# Mutations in a minibinder against an Arthrobacter DUF6318 protein

The surface covered by this binder is a stretch of β-strands and adjoining loops on a DUF6318 domain-containing protein from Arthrobacter. The binder is a 64-residue design with three helices. All structures and binding effects described here are computed rather than measured, and may be mistaken.

Target sequence: MSSSPTPSETPTPTPSATYKPASAEGPAENVPLPVMPAEAKVQSKEGLEAFARYWYNLINYGFETGDVEPIKAISGPECAVCKNFYQIVGPGYKNSDWIKGGELVVRSVHSNYVVTPEGLYQVLIQNVQEPLEYFGPGVLYGVHEGYPEPGVQMIEARYTADGWYAEHVVTIEG

Starting binder sequence: MISKEEFKEELGWEPEAFSKAKKKEVLKKVERFIENRLEKADDLDDEQIEIIEDLLEEVREKLQ

Folding the sequences together gives this model.
């Protein structure tokens, strides 16, 4: 003889969250967290290259939301690109401020898939960056033109028990 | 003979991007990348290998 659950007050249906992109009127809302694709979990050249694309999806998530914890979880403290990124996003989201734009658009990804003596696999990424706008409530503080000409960055990644990890990320400067 | 554009398509990256590297820490990473590409050069002809070897020498000169 099973007991019946006691009915409670009818729960009010919770409306589904609706993505809203950033604008002059406010920050982005309900931004979906990028999900690591199954391919990016594989210890292979293709898996590493998929991981690299996912890594930039997390960077772009940080630009759009101010939430840098997902990218920090898969990146080392010696990631130079990350350090610069945190210095942009941190101030950009202080005091109800937000950022619009700044998307890094990946043009190509390539790994030789040859391990370094330190146990790292190197990946080259060619990308461009869309313009950024720095907003606060009722104000536009400034605009950065982005990097419309392709630049090159290098991820040095390690495969750990928890999957790929971006130990170093640097920009190849002109 | 292969053009730079054909070689870029085959490599998936641009050799000229490495000519922009200046910081020693970046140059060391680039040197390693080029060395590792040469380890997997079975798919490259002699002219392509020579281009990559010249790039490696350029990077090594900058490291001095």

At the start, the binder's first helix sets W13 against target H110 and L124. Its second helix places F33 against target N112, Q122, L124 and M154, and pairs K29 with target E156. Each candidate is made from, and compared with, the best design so far.

## 1. E14M, V26S and L55V

With E14M, V26S and L55V together, predicted binding is weaker. Methionine at binder position 14 loses the hydrogen bond to target Q126, while serine at 26 keeps contact with target I172 but not V170. Position 55, in the third helix, has no lasting target contact either way. The cost cannot be assigned to one mutation, and the starting design stays.

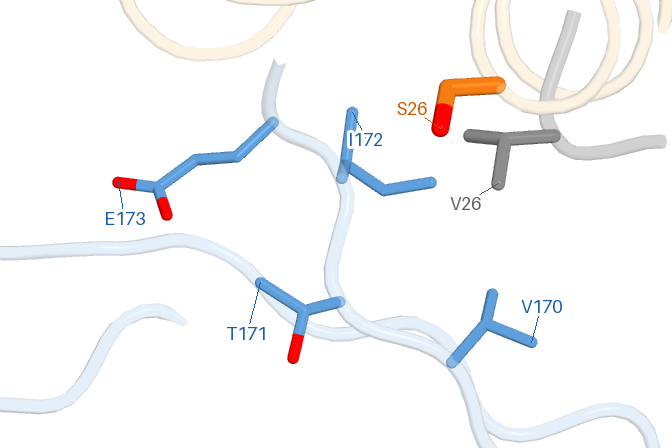
V26S beside target V170 to E173, with the old side chain in gray, the new one in orange and target residues in blue. These views use one predicted model apiece and draw its polar contacts as dashes; the text goes by what most predictions agree on, which may be fewer bonds.

## 2. R37Q

R37Q makes predicted affinity fall sharply. The arginine, in the second helix, rests against target N112, and with glutamine the binder has no reliable placement. Arginine's reach or charge may matter, and it is retained.

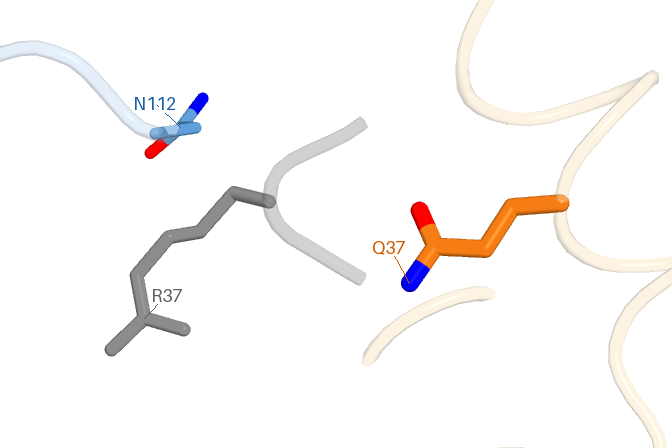
R37Q near target N112, with the variant superimposed on the earlier design's pose.

## 3. E16L

The E16L candidate comes out far behind in the prediction and is dropped. E16, in the first helix, has no persistent contact with the target, yet leucine here leaves the binder's position uncertain. The contacts do not explain this result.

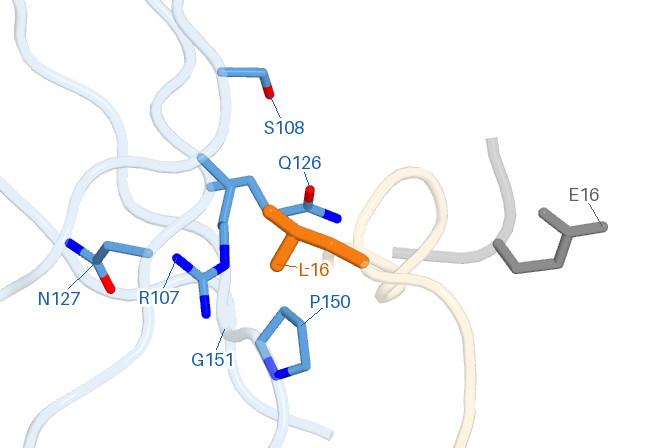
E16L overlaid on the earlier design's pose, near target S108, Q126 and P150.

## 4. V26A

V26A is predicted to destabilize the complex severely. Valine in the second helix meets target V170 and I172, whereas the alanine variant has no well-defined binding mode. Alanine plausibly gives up nonpolar contact while offering no polar group in exchange. The starting design remains the best design so far.

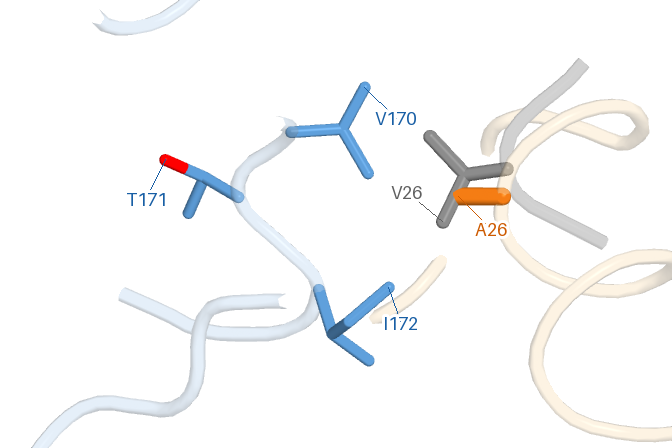
V26A with target V170, T171 and I172.

## 5. E14M, E16L and V26S

Combining E14M, E16L and V26S gives stronger predicted binding, and all three are carried forward. Binder L16 now lies against target Q126 and V152, and S26 touches target I172 while hydrogen-bonding to the backbone of E173. Binder M14 again lacks the bond to Q126.

Contacts shift along the first helix: W13 gains target S108 and V109, and E10 gains H110, while A17 and F18 lose target V152 and L124, respectively. All three mutations appear in earlier candidates that fall behind, so their effects seem to depend on one another, perhaps through how this helix sits.

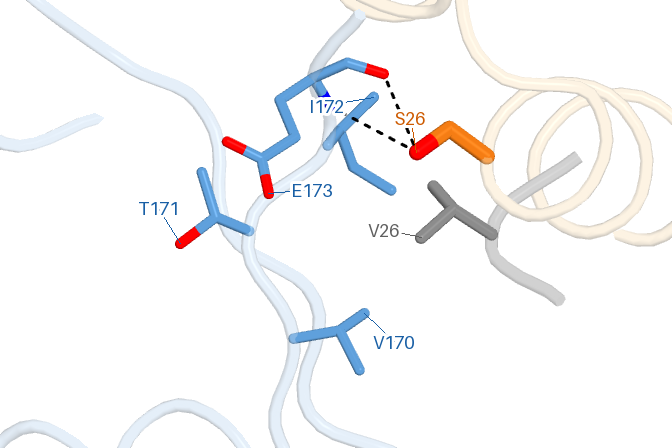
V26S alongside target V170, T171, I172 and E173.

## 6. K40Q

Predicted affinity rises with K40Q, which is kept. In the loop after the second helix, glutamine preserves lysine's contact with target V114 and adds a hydrogen bond to the backbone of V115. A neutral amide suits exposed backbone because it can both donate and accept hydrogen bonds. This gain may help outweigh the loss of bonds from the backbone of binder F33 to target N112 and Q122.

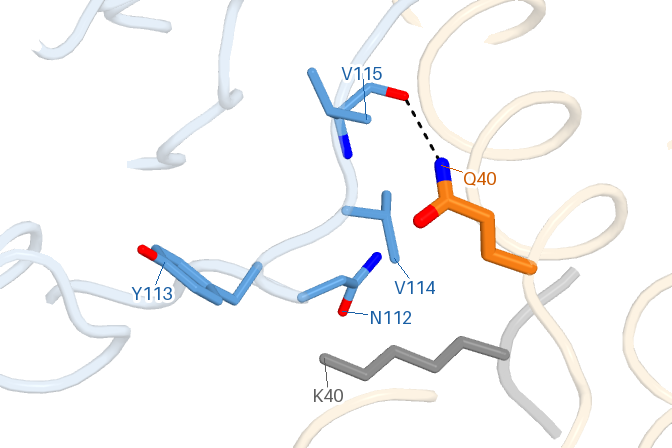
K40Q next to target N112 through V115.

## 7. W13T, M14T and Q40Y

The candidate carrying W13T, M14T and Q40Y is expected to be a much weaker binder. Binder W13 spans target S108, V109, H110, L124, I125 and Q126, an area threonine is too small to cover. Tyrosine removes the amide that bonds to target V115, while binder M14 only grazes target N112. No dependable placement remains, and the set is discarded with its separate effects unresolved.

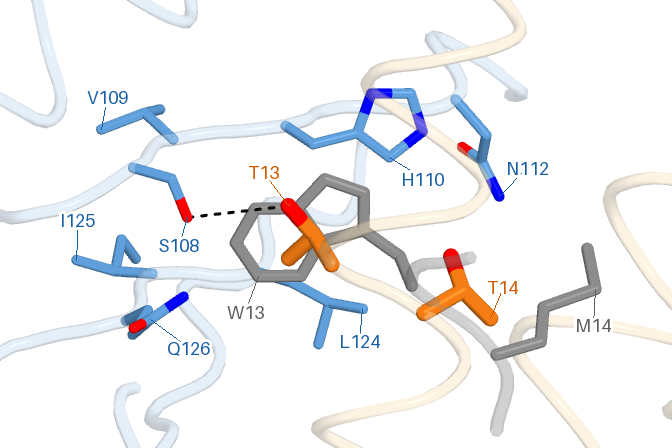
W13T and M14T with target S108 to H110, N112 and L124 to Q126.

## 8. E9D, W13A and K23L

Predicted binding is far weaker with E9D, W13A and K23L, and none is kept. Alanine removes the broad tryptophan ring, and leucine cannot form the salt bridge between K23, in the binder's first connecting loop, and target E173. Binder E9 has no stable contact to lose. Either lost interaction could contribute to the lack of a clear binding mode.

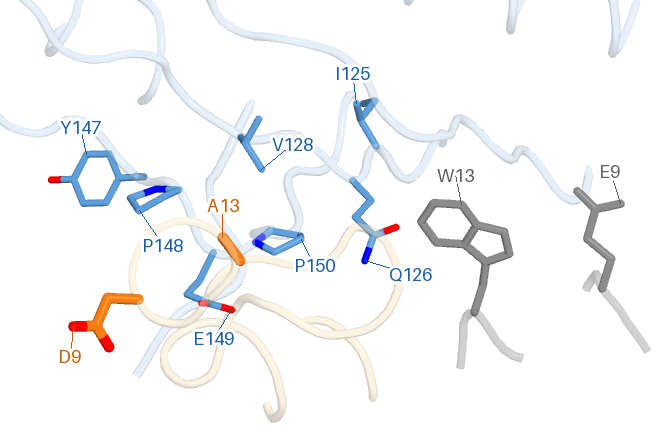
W13A and E9D superimposed on the earlier design's pose, with target I125, Q126, V128 and Y147 to P150.

## 9. K22H

K22H comes out far behind in the prediction. Histidine preserves this loop residue's main-chain hydrogen bond with target E173 and its contact with G174, so local contacts do not explain the drop. Farther off, binder Q40 loses its bond to target V115, and E10 and R37 leave target N112, although K29 and F33 gain interactions. A change in the loop may shift the binder as a whole. Lysine stays.

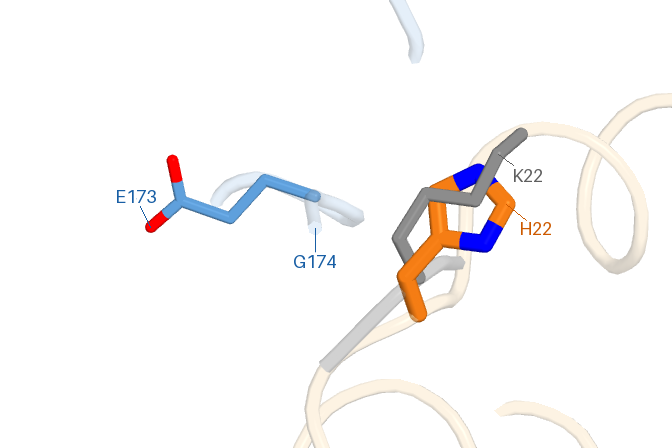
K22H beside target E173 and G174.

## 10. W13L, K20R and K23V

Together, W13L, K20R and K23V make predicted affinity fall steeply. Binder K20 lies along target V152 and I172 and hydrogen-bonds to the backbones of P150 and G174, a setting that may not suit arginine's bulkier tip. Leucine offers less surface than tryptophan, and valine removes the charge that pairs with target E173. The binder cannot be placed reliably, and the set is rejected with no single cause isolated.

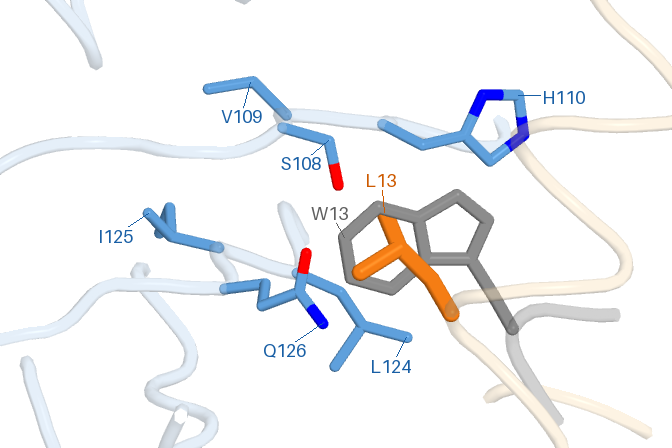
W13L against target S108 to H110 and L124 to Q126.

## 11. N36V

N36V is predicted to stabilize the complex and joins the best design so far. Asparagine, in the second helix, touches target T116 and hydrogen-bonds to Q122. Valine gives up that bond but sits against both V114 and T116. A compact nonpolar side chain appears to match their methyl groups well enough to repay the loss.

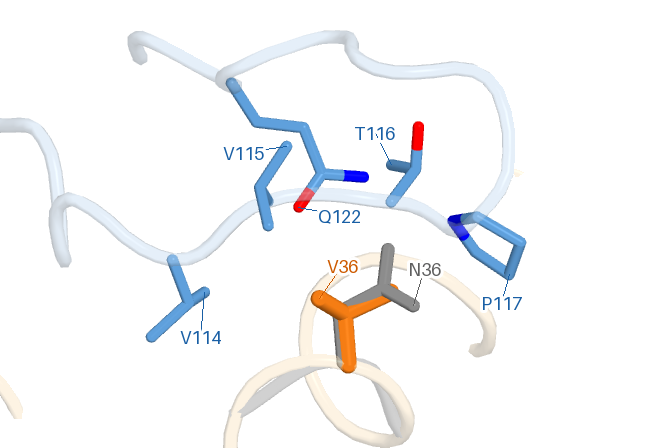
N36V with target V114 to P117 and Q122.

## 12. Q40M

With Q40M, predicted binding is weaker, so glutamine stays. Methionine still touches target V114 but loses the hydrogen bond to the V115 backbone. Lysine also lacks that bond and also trails glutamine, which supports the inference that the amide is what matters here.

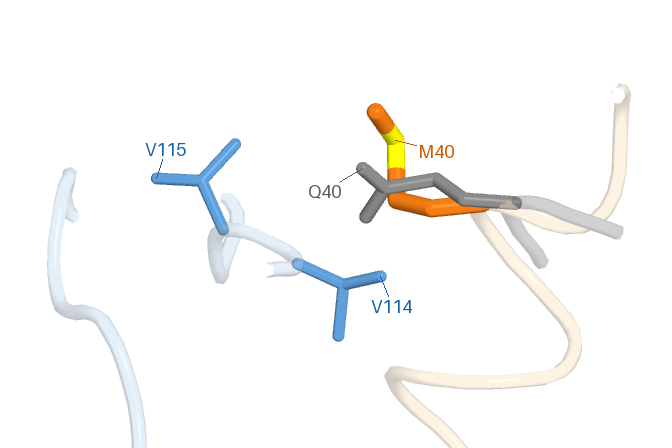
Q40M beside target V114 and V115.

## 13. W13H

The W13H candidate is expected to be a far weaker binder and is set aside. Of the broad patch covered by tryptophan, histidine reaches only target H110. This mutation isolates position 13, and it suggests that a smaller, more polar ring cannot bridge the target's strands as the indole does.

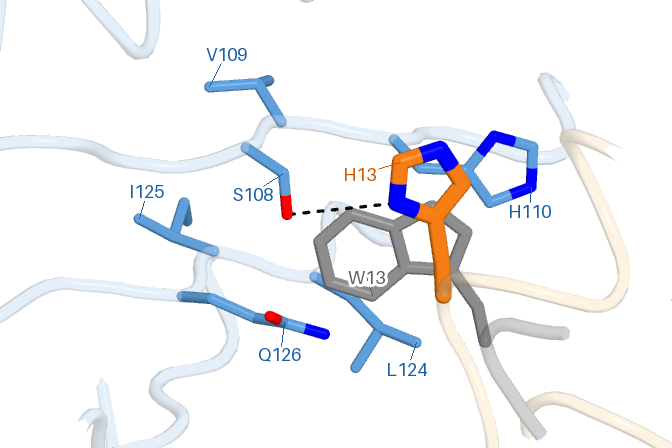
W13H with target S108, V109, H110, L124, I125 and Q126.

## 14. W13T, K22R and Q40Y

W13T, K22R and Q40Y are together predicted to destabilize the complex greatly. The candidate lacks both the indole that covers the target's strands and the amide that bonds to target V115, and it has no settled placement. Arginine preserves the charge at binder position 22, but its own effect cannot be separated. None is carried forward.

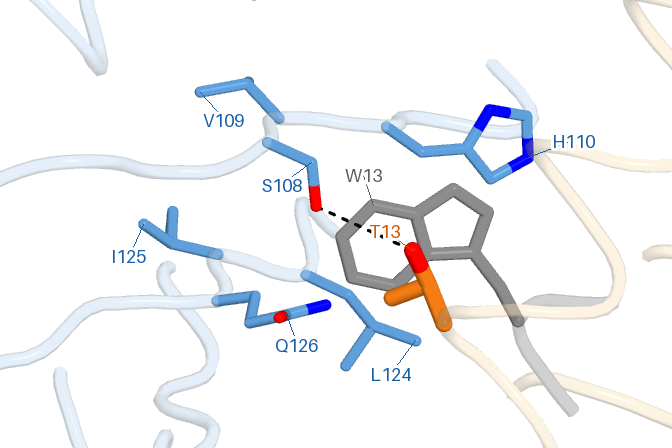
W13T near target S108 to H110 and L124 to Q126.

## 15. E10Q, I51K and L63M

The candidate with E10Q, I51K and L63M comes out ahead in the prediction and becomes the best design so far. In the first helix, Q10 keeps contact with target N112 but leaves H110, which the neighboring binder E9 now touches and hydrogen-bonds to. Positions 51 and 63, in the third helix, have no lasting target contact before or after. The new bond may explain the gain, but no mutation can be credited alone.

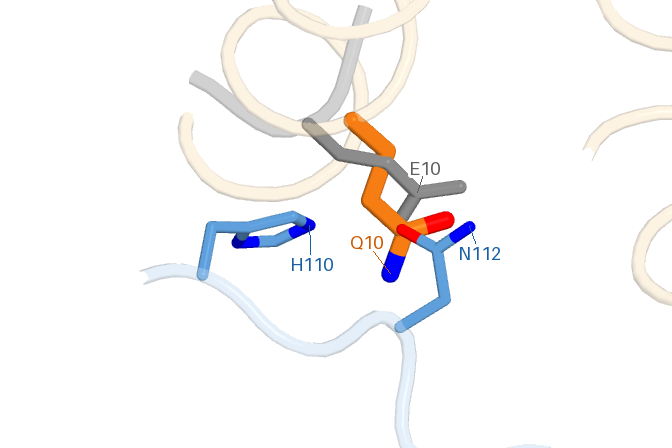
E10Q with target H110 and N112.

## 16. K23T

Predicted affinity falls with K23T. Lysine forms a salt bridge and a main-chain hydrogen bond with target E173 and also touches G174, whereas threonine only brushes these residues. Binder K29 loses its salt bridge to target E156 as well, and F33 leaves target N112. A long, positive side chain seems to suit this acidic end of the target, and lysine is retained.

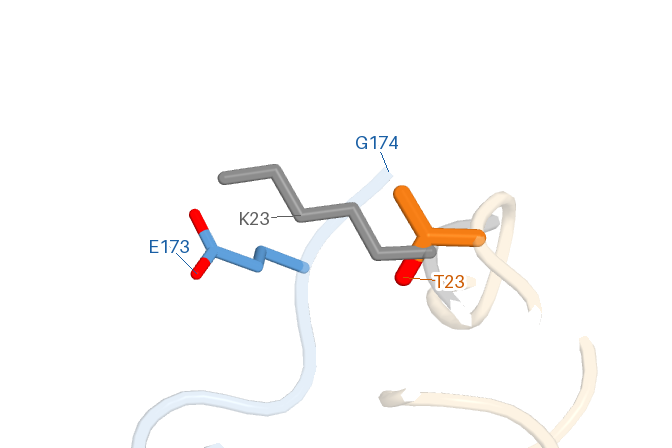
K23T beside target E173 and G174.

## 17. F18E, K23T and Q64K

F18E, K23T and Q64K give much weaker predicted binding and are dropped. Of the original residues, only K23 holds the target persistently, through E173 and G174, yet the candidate has no reliable binding mode. The loss exceeds that of K23T alone, suggesting an added cost from F18E, the terminal Q64K or both.

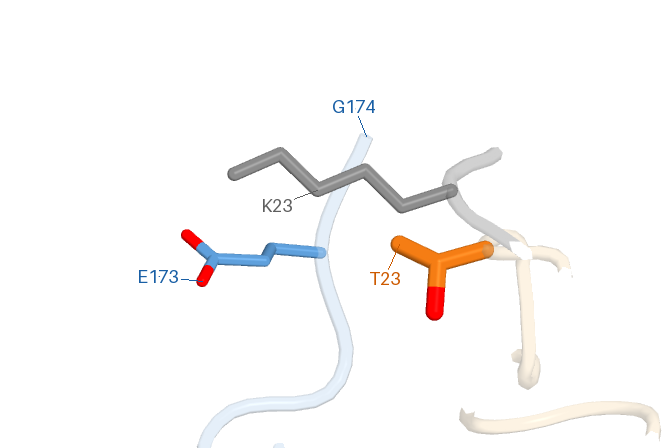
K23T near target E173 and G174, with the variant overlaid on the earlier design's pose.

## 18. F18E

On its own, F18E comes out far behind in the prediction. F18, in the first helix, has no sustained target contact, but with glutamate the binder docks differently and E18 skims target V81, V169 and V170. Phenylalanine may support the binder's own helical packing, which a charged group would disturb. It stays in place.

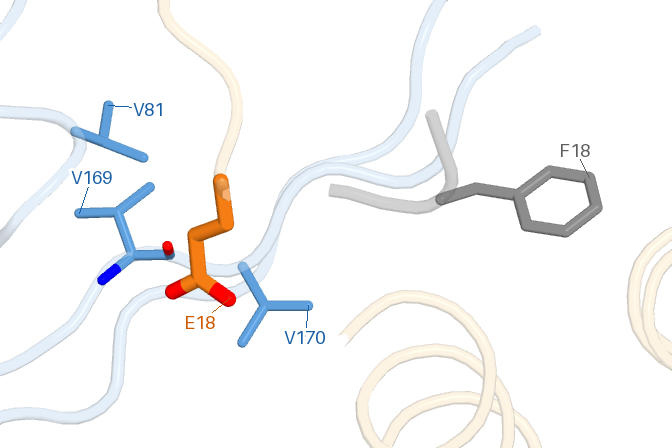
F18E near target V81, V169 and V170, with the old binder superimposed on the new pose.

## 19. K23T, D54E and E58K

The candidate combining K23T, D54E and E58K is expected to be a weaker binder and is not kept. Threonine touches target G174 but loses lysine's interactions with E173, and the salt bridge from binder K29 to target E156 again disappears. Positions 54 and 58, in the third helix, make no lasting target contact. The resemblance to K23T alone points to that mutation as the likely cause.

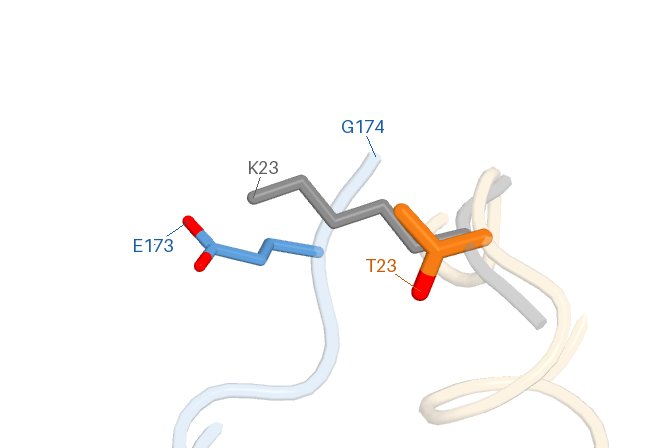
K23T with target E173 and G174.

## The final design

Candidate 15 is the best overall, with far stronger predicted binding than the starting design and a confidently modelled interface. It carries E10Q, E14M, E16L, V26S, N36V, K40Q, I51K and L63M.

Final binder sequence: MISKEEFKEQLGWMPLAFSKAKKKESLKKVERFIEVRLEQADDLDDEQIEKIEDLLEEVREKMQ

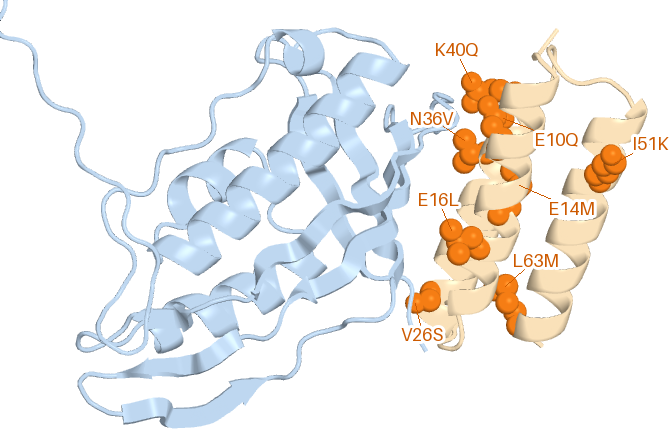
The final complex, with the target in pale blue, the binder in pale orange and side chains that differ from the start as orange spheres.

## What the target wants from a binder

The predictions favor a large aromatic side chain across the target's strands, supplied by binder W13. Binder F33 covers target L124 and M154 nearby, though it is never varied. At the target loop from N112 to T116, they favor a compact nonpolar residue at binder position 36, arginine over glutamine at 37, and an amide at 40 that can bond to the V115 backbone.

Toward the target's acidic C-terminus, the predictions favor lysines at binder positions 22 and 23, in an interface where K20 bonds to the target backbone and K29 pairs with target E156. Binder M14, L16 and S26 are supported only as a group, as are Q10, K51 and M63.

The predictions argue against shrinking binder W13, placing alanine at 26, removing the charge at 23 or the amide at 40, and replacing F18 with an acid, even though that phenylalanine has no lasting target contact in the final design.